# Substitutions in a minibinder against ATP synthase epsilon chain

The target is the ATP synthase epsilon chain from Micrococcales.

Target sequence: MSTLQVELVAADRKVWEGPANQVSARSIDGDLGILPGHQPILAVLVQGEVRIHHDGTVGTAVIDNGFLSVNKDVVTIVAEDVDASKLGA

Starting binder sequence: SARKEIKKAVKKVLSKKELNTIPEISAYMVAHVTYKLLENLEKAEGEPEKEEEFKDLLRIVAKQIEMVLEEVGDEDMEKIASLIKKVAQ

In silico complex, binder last:
Amino acid sequence: MSTLQVELVAADRKVWEGPANQVSARSIDGDLGILPGHQPILAVLVQGEVRIHHDGTVGTAVIDNGFLSVNKDVVTIVAEDVDASKLGA
Amino acid sequence: SARKEIKKAVKKVLSKKELNTIPEISAYMVAHVTYKLLENLEKAEGEPEKEEEFKDLLRIVAKQIEMVLEEVGDEDMEKIASLIKKVAQ
């Protein structure tokens, strides 16, 4: 399998879901880059961009704080507030 | 009253004062978003389409909690995940 399944969730809506070939984000331990086949991780995200590489483009969301999890190519990002004006539908 | 039980369990997680590990910090952040989702679900009472939207978001959060449980084995998070499944039926 060569894609991630991404779910980006805010407290008021599901911001984005779909397949992606890469997700990047800023964690408290440094920048993260997630590719298909990544080992399971839990990461605390700090204020910054979440970038989702999908369909030959890069969608960007800005979060205040959040949590990223990866398991079996499923990437779940949960944040209270998400600005997804540059993420697209 | 599964919603009330979830809120009680979430408040217990949010009241923890010593957050020393990534799984503990992650649990706090996920619990905070869960609480907000439950408030939004309550505000959507009587609007079936909005209620289902918030239930879908709670299902996503429950999957993420399962990942936290693999790392931490937290009784409060186990209770939250179980109760979310009841609410989101």

All structures and outcomes here come from computer predictions assessed at the interface, and none has been measured.

## The surface around target Ala11 and Glu80

How does the binder variant Val33→Ser/Ile60→Val compare with its parent, the starting design?

Result: It scores below the parent and is set aside. In the parent, Val33 on binder helix 2 rests against target Ala11, Val78, Ala79 and Glu80, while Ile60 on helix 3 meets target Val9 and Lys14. The variant cannot be placed reliably on the target, so its contacts are unknown. Both substitutions remove nonpolar surface, which plausibly loosens the packing, but their effects cannot be separated.

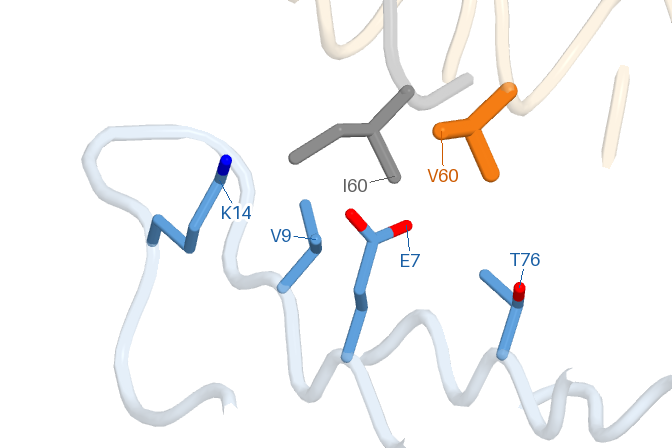
Binder Ile60→Val, with the old side chain in gray, the new one in orange, and target Glu7, Val9, Lys14 and Thr76 in blue. The close-ups each come from a single predicted structure, whose polar contacts are dashed; some don't hold up in repeat predictions, and the text doesn't count them.

What does Leu37→Ile do on binder helix 2?

Result: This variant scores above the parent and takes its place. Both leucine and isoleucine lie against Ala11 in a target loop, and elsewhere binder Ile22 loses touch with target Ile28. Isoleucine branches closer to the backbone and may fit the small alanine more snugly, though the contacts alone do not explain the gain.

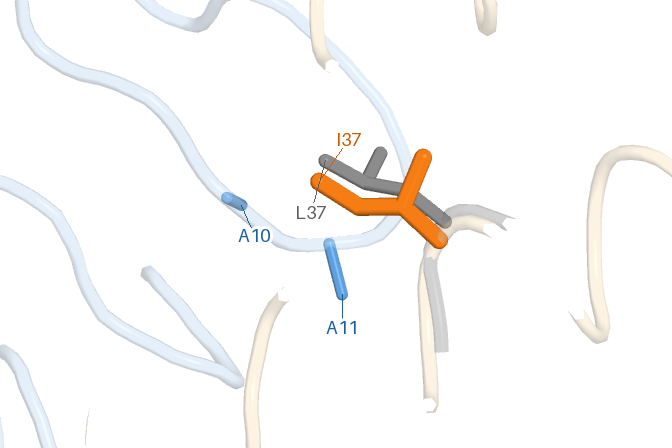
Binder Leu37→Ile beside target Ala10 and Ala11.

With Ile37 in place, how does the binder fare with Val30→Met/His32→Lys?

Result: The pair scores far above the parent, and both substitutions carry forward. Met30 lies against target Phe67, as valine did. Lys32 rests on target Glu80, to which histidine made a hydrogen bond. Binder Ile22 regains target Ile28, binder Ser26 picks up target Leu42, and binder Met67 leaves target Ser69. The salt bridge from binder Lys36 moves from target Glu80 to Asp81.

A flexible methionine may mould better to the aromatic ring, and lysine may suit the acidic patch, but neither can be credited separately.

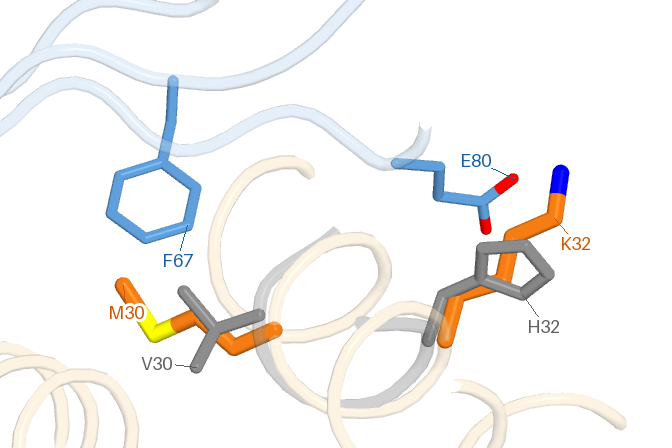
Binder Val30→Met/His32→Lys with target Phe67 and Glu80.

## Target Gly66, Asp81 and the Asp12 loop

What follows from Met29→Asn on binder helix 2?

Result: The variant scores below the parent, so methionine stays. Met29 stretches across target Val44, Asn65, Gly66 and Phe67, and asparagine trades that packing for a hydrogen bond to the Gly66 backbone. Binder Ile22 also loses target Ala43, and binder Lys36 its salt bridge to target Asp81. The new hydrogen bond probably does not repay the cost of drawing a short, polar side chain out of water.

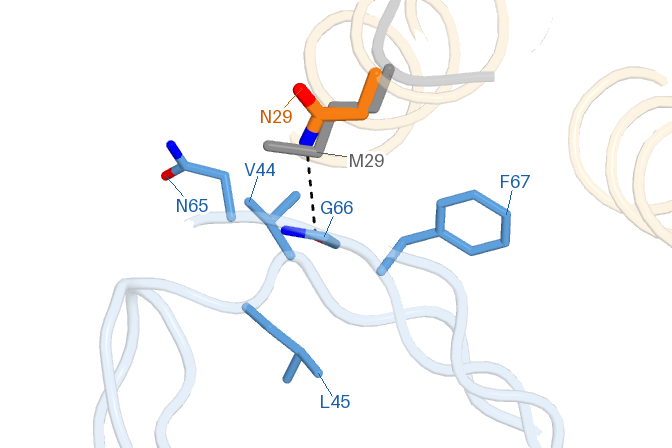
Binder Met29→Asn among target Val44, Leu45, Asn65, Gly66 and Phe67.

Where does the binder variant Met29→Gln/Lys36→Arg stand?

Result: It scores about level with the parent, which is retained. Of methionine's target partners, Gln29 keeps only Gly66. Arg36 preserves lysine's contact with target Ala11 and its salt bridge to Asp81, and also leans on Glu80. Glutamine's extra methylene may make it more acceptable than asparagine, although arginine could be masking a small loss.

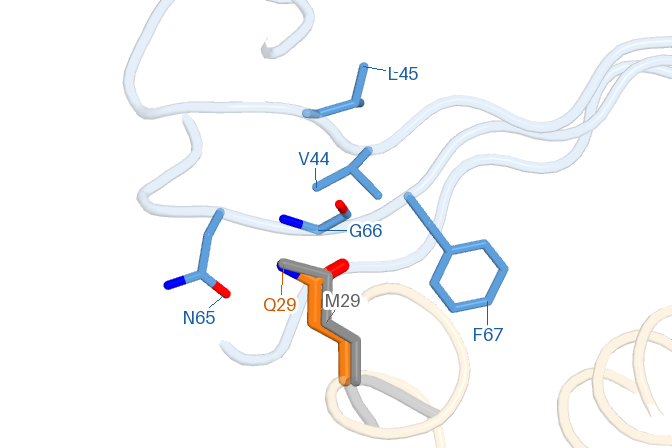
Binder Met29→Gln with target Val44, Leu45, Asn65, Gly66 and Phe67.

How does the binder respond to Lys36→Glu/Leu57→Phe?

Result: This variant scores far below the parent and is dropped. In the parent, Lys36 touches target Ala11 and pairs with Asp81, while Leu57 on helix 3 lies along target Asp12, Arg13 and Lys14. The prediction gives no trustworthy arrangement for the new complex. Glutamate may be repelled by the target's acidic residues, and a rigid ring may fit poorly in leucine's place. Either or both could be responsible.

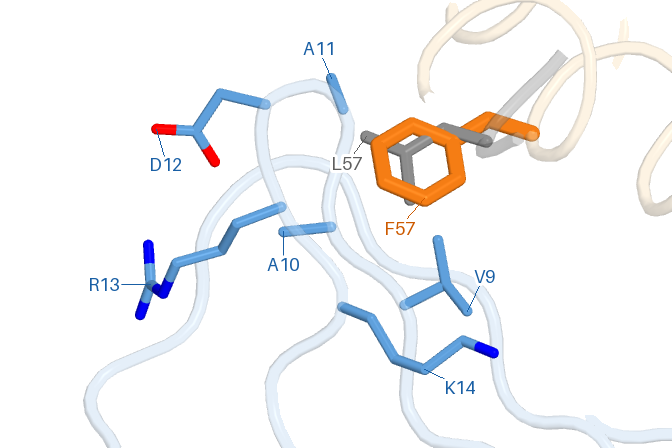
Binder Leu57→Phe beside the target stretch from Val9 to Lys14.

## The patch around target Leu42, Val44 and Phe67

What is the effect of Val10→Ala/Ser26→Leu/Met67→Gln, on binder helices 1, 2 and 3 respectively?

Result: The score is essentially unchanged, and the parent stays. Binder position 10 makes no lasting contact with the target as either residue. Leu26 extends serine's contact with target Leu42 to include Val44 and Phe67. Binder Met67 only grazes target Asn71, and Gln67 just as lightly brushes Leu42 and Ser69. Binder Asp56 gains a salt bridge to target Lys14, but binder Ile22 loses target Ile28, Leu42 and Ala43, so gains and losses may cancel.

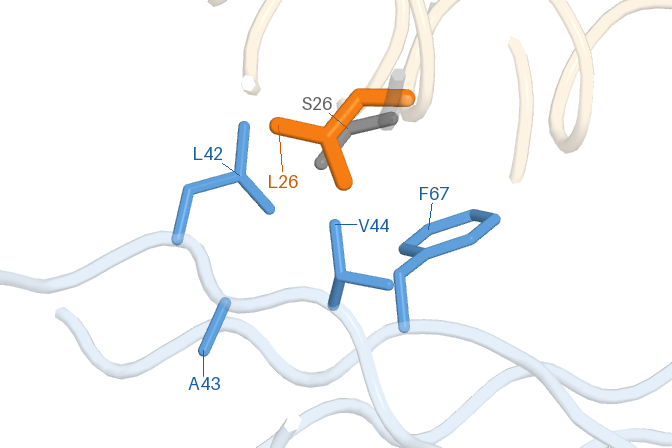
Binder Ser26→Leu with target Leu42, Ala43, Val44 and Phe67.

How does Met29→Leu fare as the binder's only substitution?

Result: Leucine scores on a par with methionine and is not adopted here. It touches only target Gly66, giving up Val44, Asn65 and Phe67. Binder Ser26 shifts from target Leu42 to Phe67, binder Met30 and Met67 gain target Val78 and Leu42 respectively, and binder Lys32 leaves target Glu80. Methionine's broad reach thus seems dispensable. Since leucine resembles asparagine in length, the comparison suggests that polarity close to the backbone is what this position tolerates poorly.

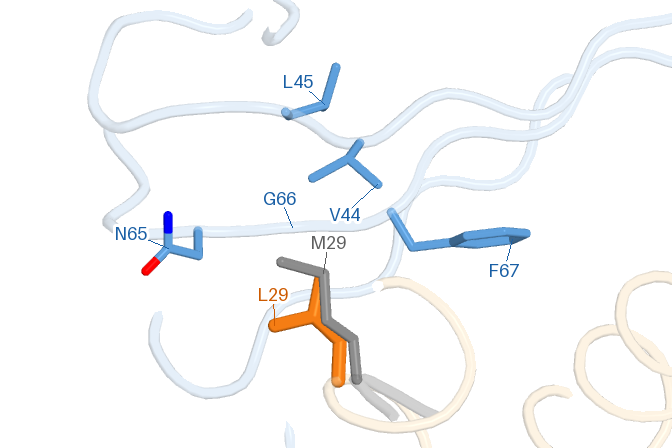
Binder Met29→Leu among target Val44, Leu45, Asn65, Gly66 and Phe67.

What happens with Ile22→Met/Ser26→Ala/Lys36→Arg along binder helix 2?

Result: Variant and parent score about the same, so the parent is kept. Met22 holds on to target Ile28, Ala43 and Val44 but lacks isoleucine's contact with Leu42. Ala26 touches target Leu42 as serine did. Arg36 keeps lysine's contacts with target Ala11 and Asp81 and adds packing and a salt bridge with Glu80. Water competes for charged groups at protein surfaces, which may be why the added pairing brings no evident benefit.

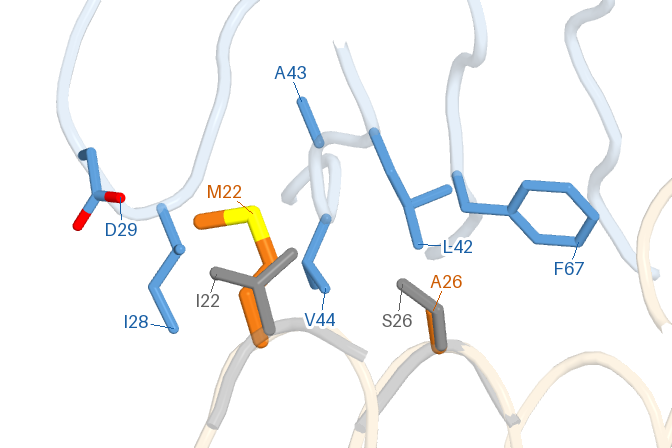
Binder Ile22→Met/Ser26→Ala with target Ile28, Asp29, Leu42, Ala43, Val44 and Phe67.

What does Val68→Phe do on binder helix 3?

Result: It scores below the parent, which remains in place. Valine only skims target Leu42, whereas phenylalanine packs against it. Binder Met30, Leu57 and Met67 gain target Leu42, Val9 and Ser69 respectively, but binder Ile22 comes away from target Leu42, Ala43 and Val44. In this parent, the ring may improve its own contact at the expense of how helix 2 sits.

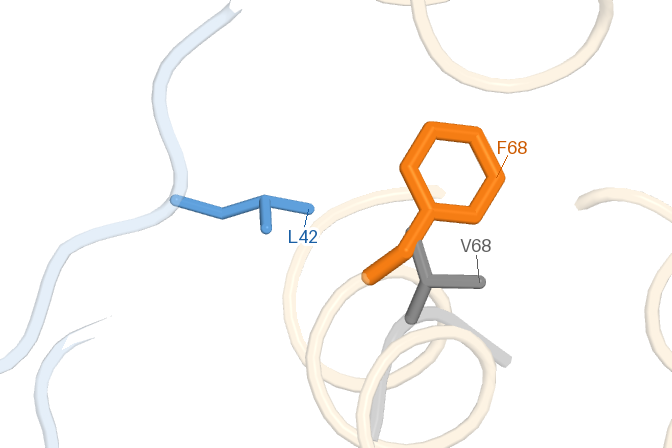
Binder Val68→Phe next to target Leu42.

How does binder Ser26→Leu perform by itself?

Result: The variant scores roughly even with the parent and does not replace it. Leucine again covers target Leu42, Val44 and Phe67, where serine meets only Leu42, and binder Met67 gains target Ser69. Binder Ile22 again loses target Ile28, Leu42 and Ala43. Binder positions 22 and 26 lie a helical turn apart, so they may be competing for the same nonpolar patch.

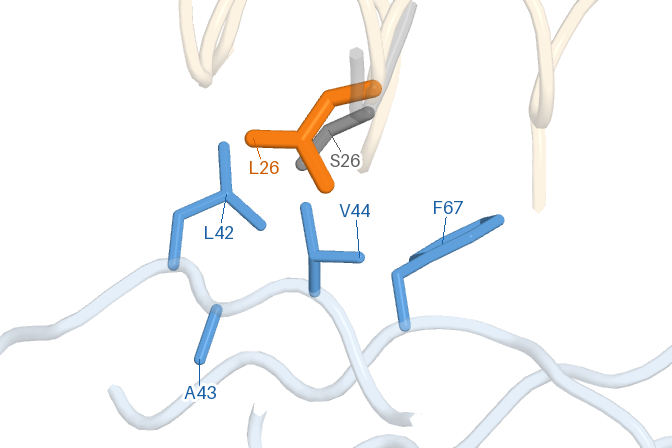
Binder Ser26→Leu facing target Leu42, Ala43, Val44 and Phe67.

## Target Glu80 and the neighbouring strands

What comes of Lys32→Arg on binder helix 2?

Result: Arginine scores much like lysine, and Lys32 stays. Both rest on target Glu80, and arginine also forms a salt bridge with it. Meanwhile, binder Lys36 loses its contact with target Ala11 and its salt bridge to Asp81. The design appears to exchange one charge pairing for another.

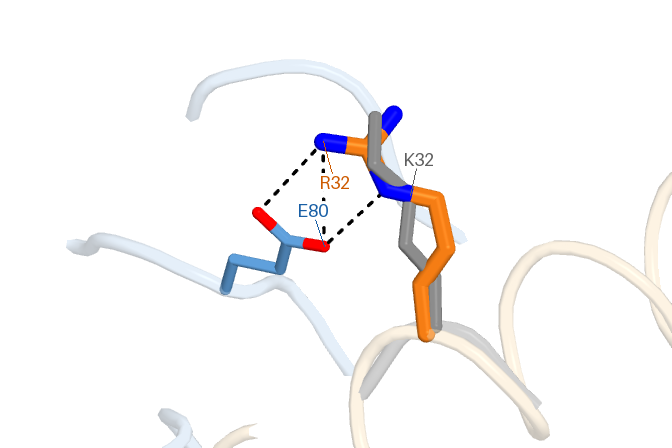
Binder Lys32→Arg beside target Glu80.

Where does the binder variant Val33→Lys/Leu57→Tyr land?

Result: It scores far below the parent, and neither substitution is kept. The parent's Val33 sits against target Val78 and Glu80, and its Leu57 against target Asp12, Arg13 and Lys14. The variant's placement is too uncertain for contacts to be read. Lysine may bury a charge beside target Val78, and tyrosine may crowd the loop. The same large drop accompanies phenylalanine at binder position 57, though neither ring is tested alone.

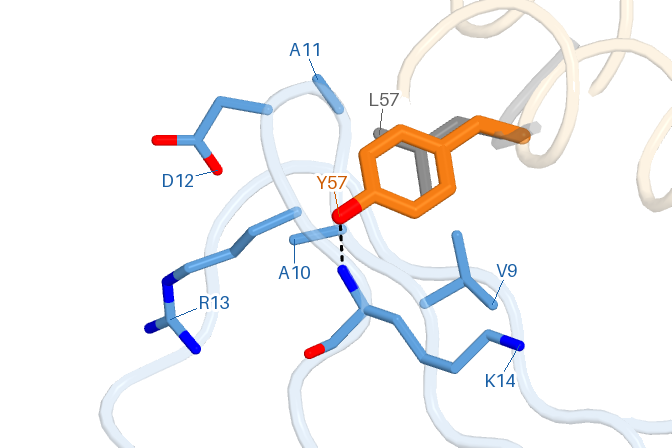
Binder Leu57→Tyr along target residues Val9 to Lys14.

How does the binder fare with Ile22→Thr/Gln64→Lys?

Result: The pair scores far below the parent and is discarded. Thr22 keeps target Leu42, Ala43 and Val44 but loses Ile28. Like glutamine, Lys64 lies against target Phe67 and Thr76 and hydrogen-bonds to Ser69, and it adds a hydrogen bond to Thr76. Binder Lys32 leaves target Glu80, and binder Lys36 loses its salt bridge to target Asp81.

These shifts do not readily account for so large a fall. A hydroxyl on the nonpolar patch or a partly buried charge beside target Phe67 might each be costly.

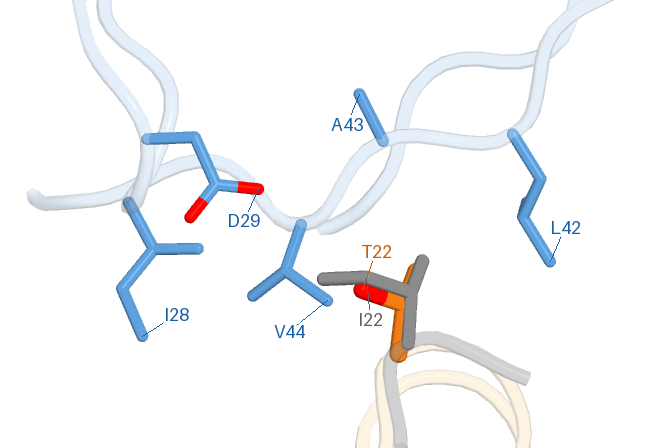
Binder Ile22→Thr with target Ile28, Asp29, Leu42, Ala43 and Val44.

## Where binder helices 2 and 3 meet target Leu42

What does the combination Ser26→Leu/Met29→Leu/Val68→Phe do to the binder?

Result: It scores above the parent and becomes the new parent. Leu26 adds target Val44 to serine's contact with Leu42, Leu29 narrows methionine's reach to target Gly66, and Phe68 packs against target Leu42, which valine only skimmed. Binder Met30 gains target Leu42 and binder Met67 gains target Ser69. Binder Ile22 loses target Leu42 and Ala43, and binder Lys32 no longer packs against target Glu80, though the two form a salt bridge.

Taken singly, the leucines score level with the previous parent and phenylalanine scores below it, so the effects do not simply add. One reading is that Leu26 covers the patch that Ile22 vacates when Phe68 is present, letting these residues and Met30 close around target Leu42. No variant tests that pairing without Leu29.

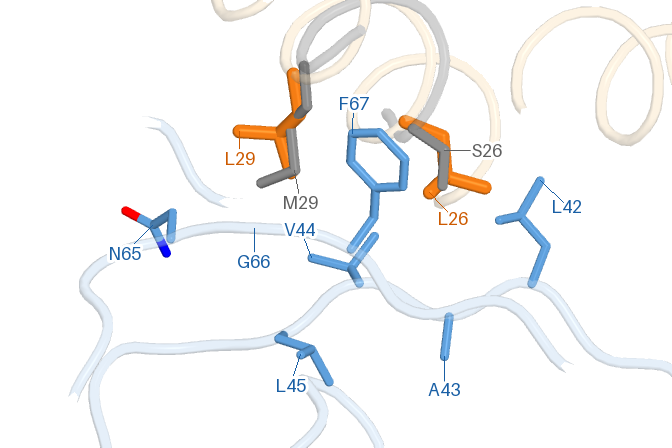
Binder Ser26→Leu/Met29→Leu with target Leu42 to Leu45 and Asn65 to Phe67.

On this parent, what is the effect of Ile22→Arg/Lys36→Tyr/Phe68→Gln?

Result: The variant scores below the parent, which stands. Binder Ile22 packs against target Val44, whereas arginine makes only glancing contact with Leu42, Ala43 and Val44. Tyr36 keeps lysine's contact with target Glu80 but loses Ala11, and Gln68 still meets target Leu42. Bringing polar groups to the nonpolar patch and removing a positive charge near the acidic one could both contribute.

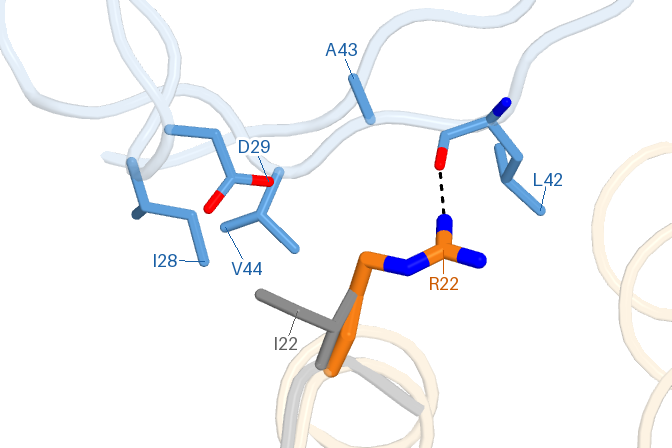
Binder Ile22→Arg near target Ile28, Asp29, Leu42, Ala43 and Val44.

## The whole interface

The best design overall carries Ser26→Leu/Met29→Leu/Val30→Met/His32→Lys/Leu37→Ile/Val68→Phe. It scores far above the starting design, and its interface is predicted with confidence.

Final binder sequence: SARKEIKKAVKKVLSKKELNTIPEILAYLMAKVTYKILENLEKAEGEPEKEEEFKDLLRIVAKQIEMFLEEVGDEDMEKIASLIKKVAQ

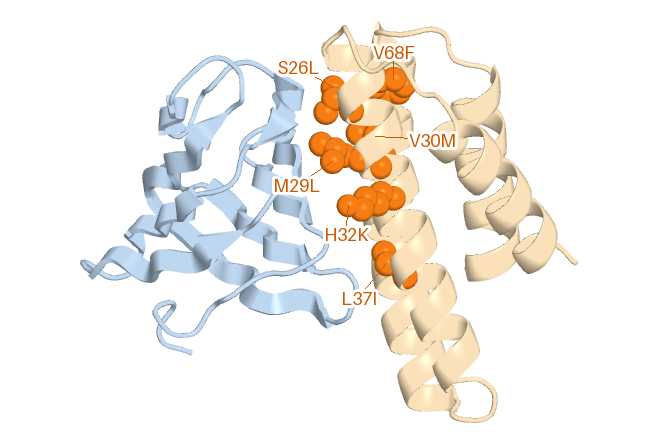
The whole final complex, with the target in pale blue, the binder in pale orange, and side chains that differ from the start as orange spheres.

The predictions favor nonpolar cover over target Leu42, Val44 and Phe67, supplied by binder Ile22, Ile25, Leu26, Met30 and Phe68. These positions are best judged together, since Phe68 scores below its parent alone and above it with Leu26 and Leu29. Binder position 29, over target Gly66, accepts methionine or leucine, and apparently glutamine.

Around target Ala11, the favored design has branched nonpolar side chains at binder Val33 and Ile37, with binder Asn40 hydrogen-bonding to the target backbone. Near target Glu80 and Asp81, it has positive charges at binder positions 32 and 36, where lysine and arginine score similarly. On binder helix 3, Phe54, Leu57 and Ile60 cover the target stretch from Val9 to Lys14, and neutral Gln64 hydrogen-bonds to target Ser69.

The predictions disfavor asparagine at binder position 29. They also weigh against polar or charged residues at 22 and 33, glutamate or tyrosine at 36, aromatic rings at 57, valine at 60, lysine at 64 and glutamine at 68, although each of these cautions rests on variants with more than one substitution.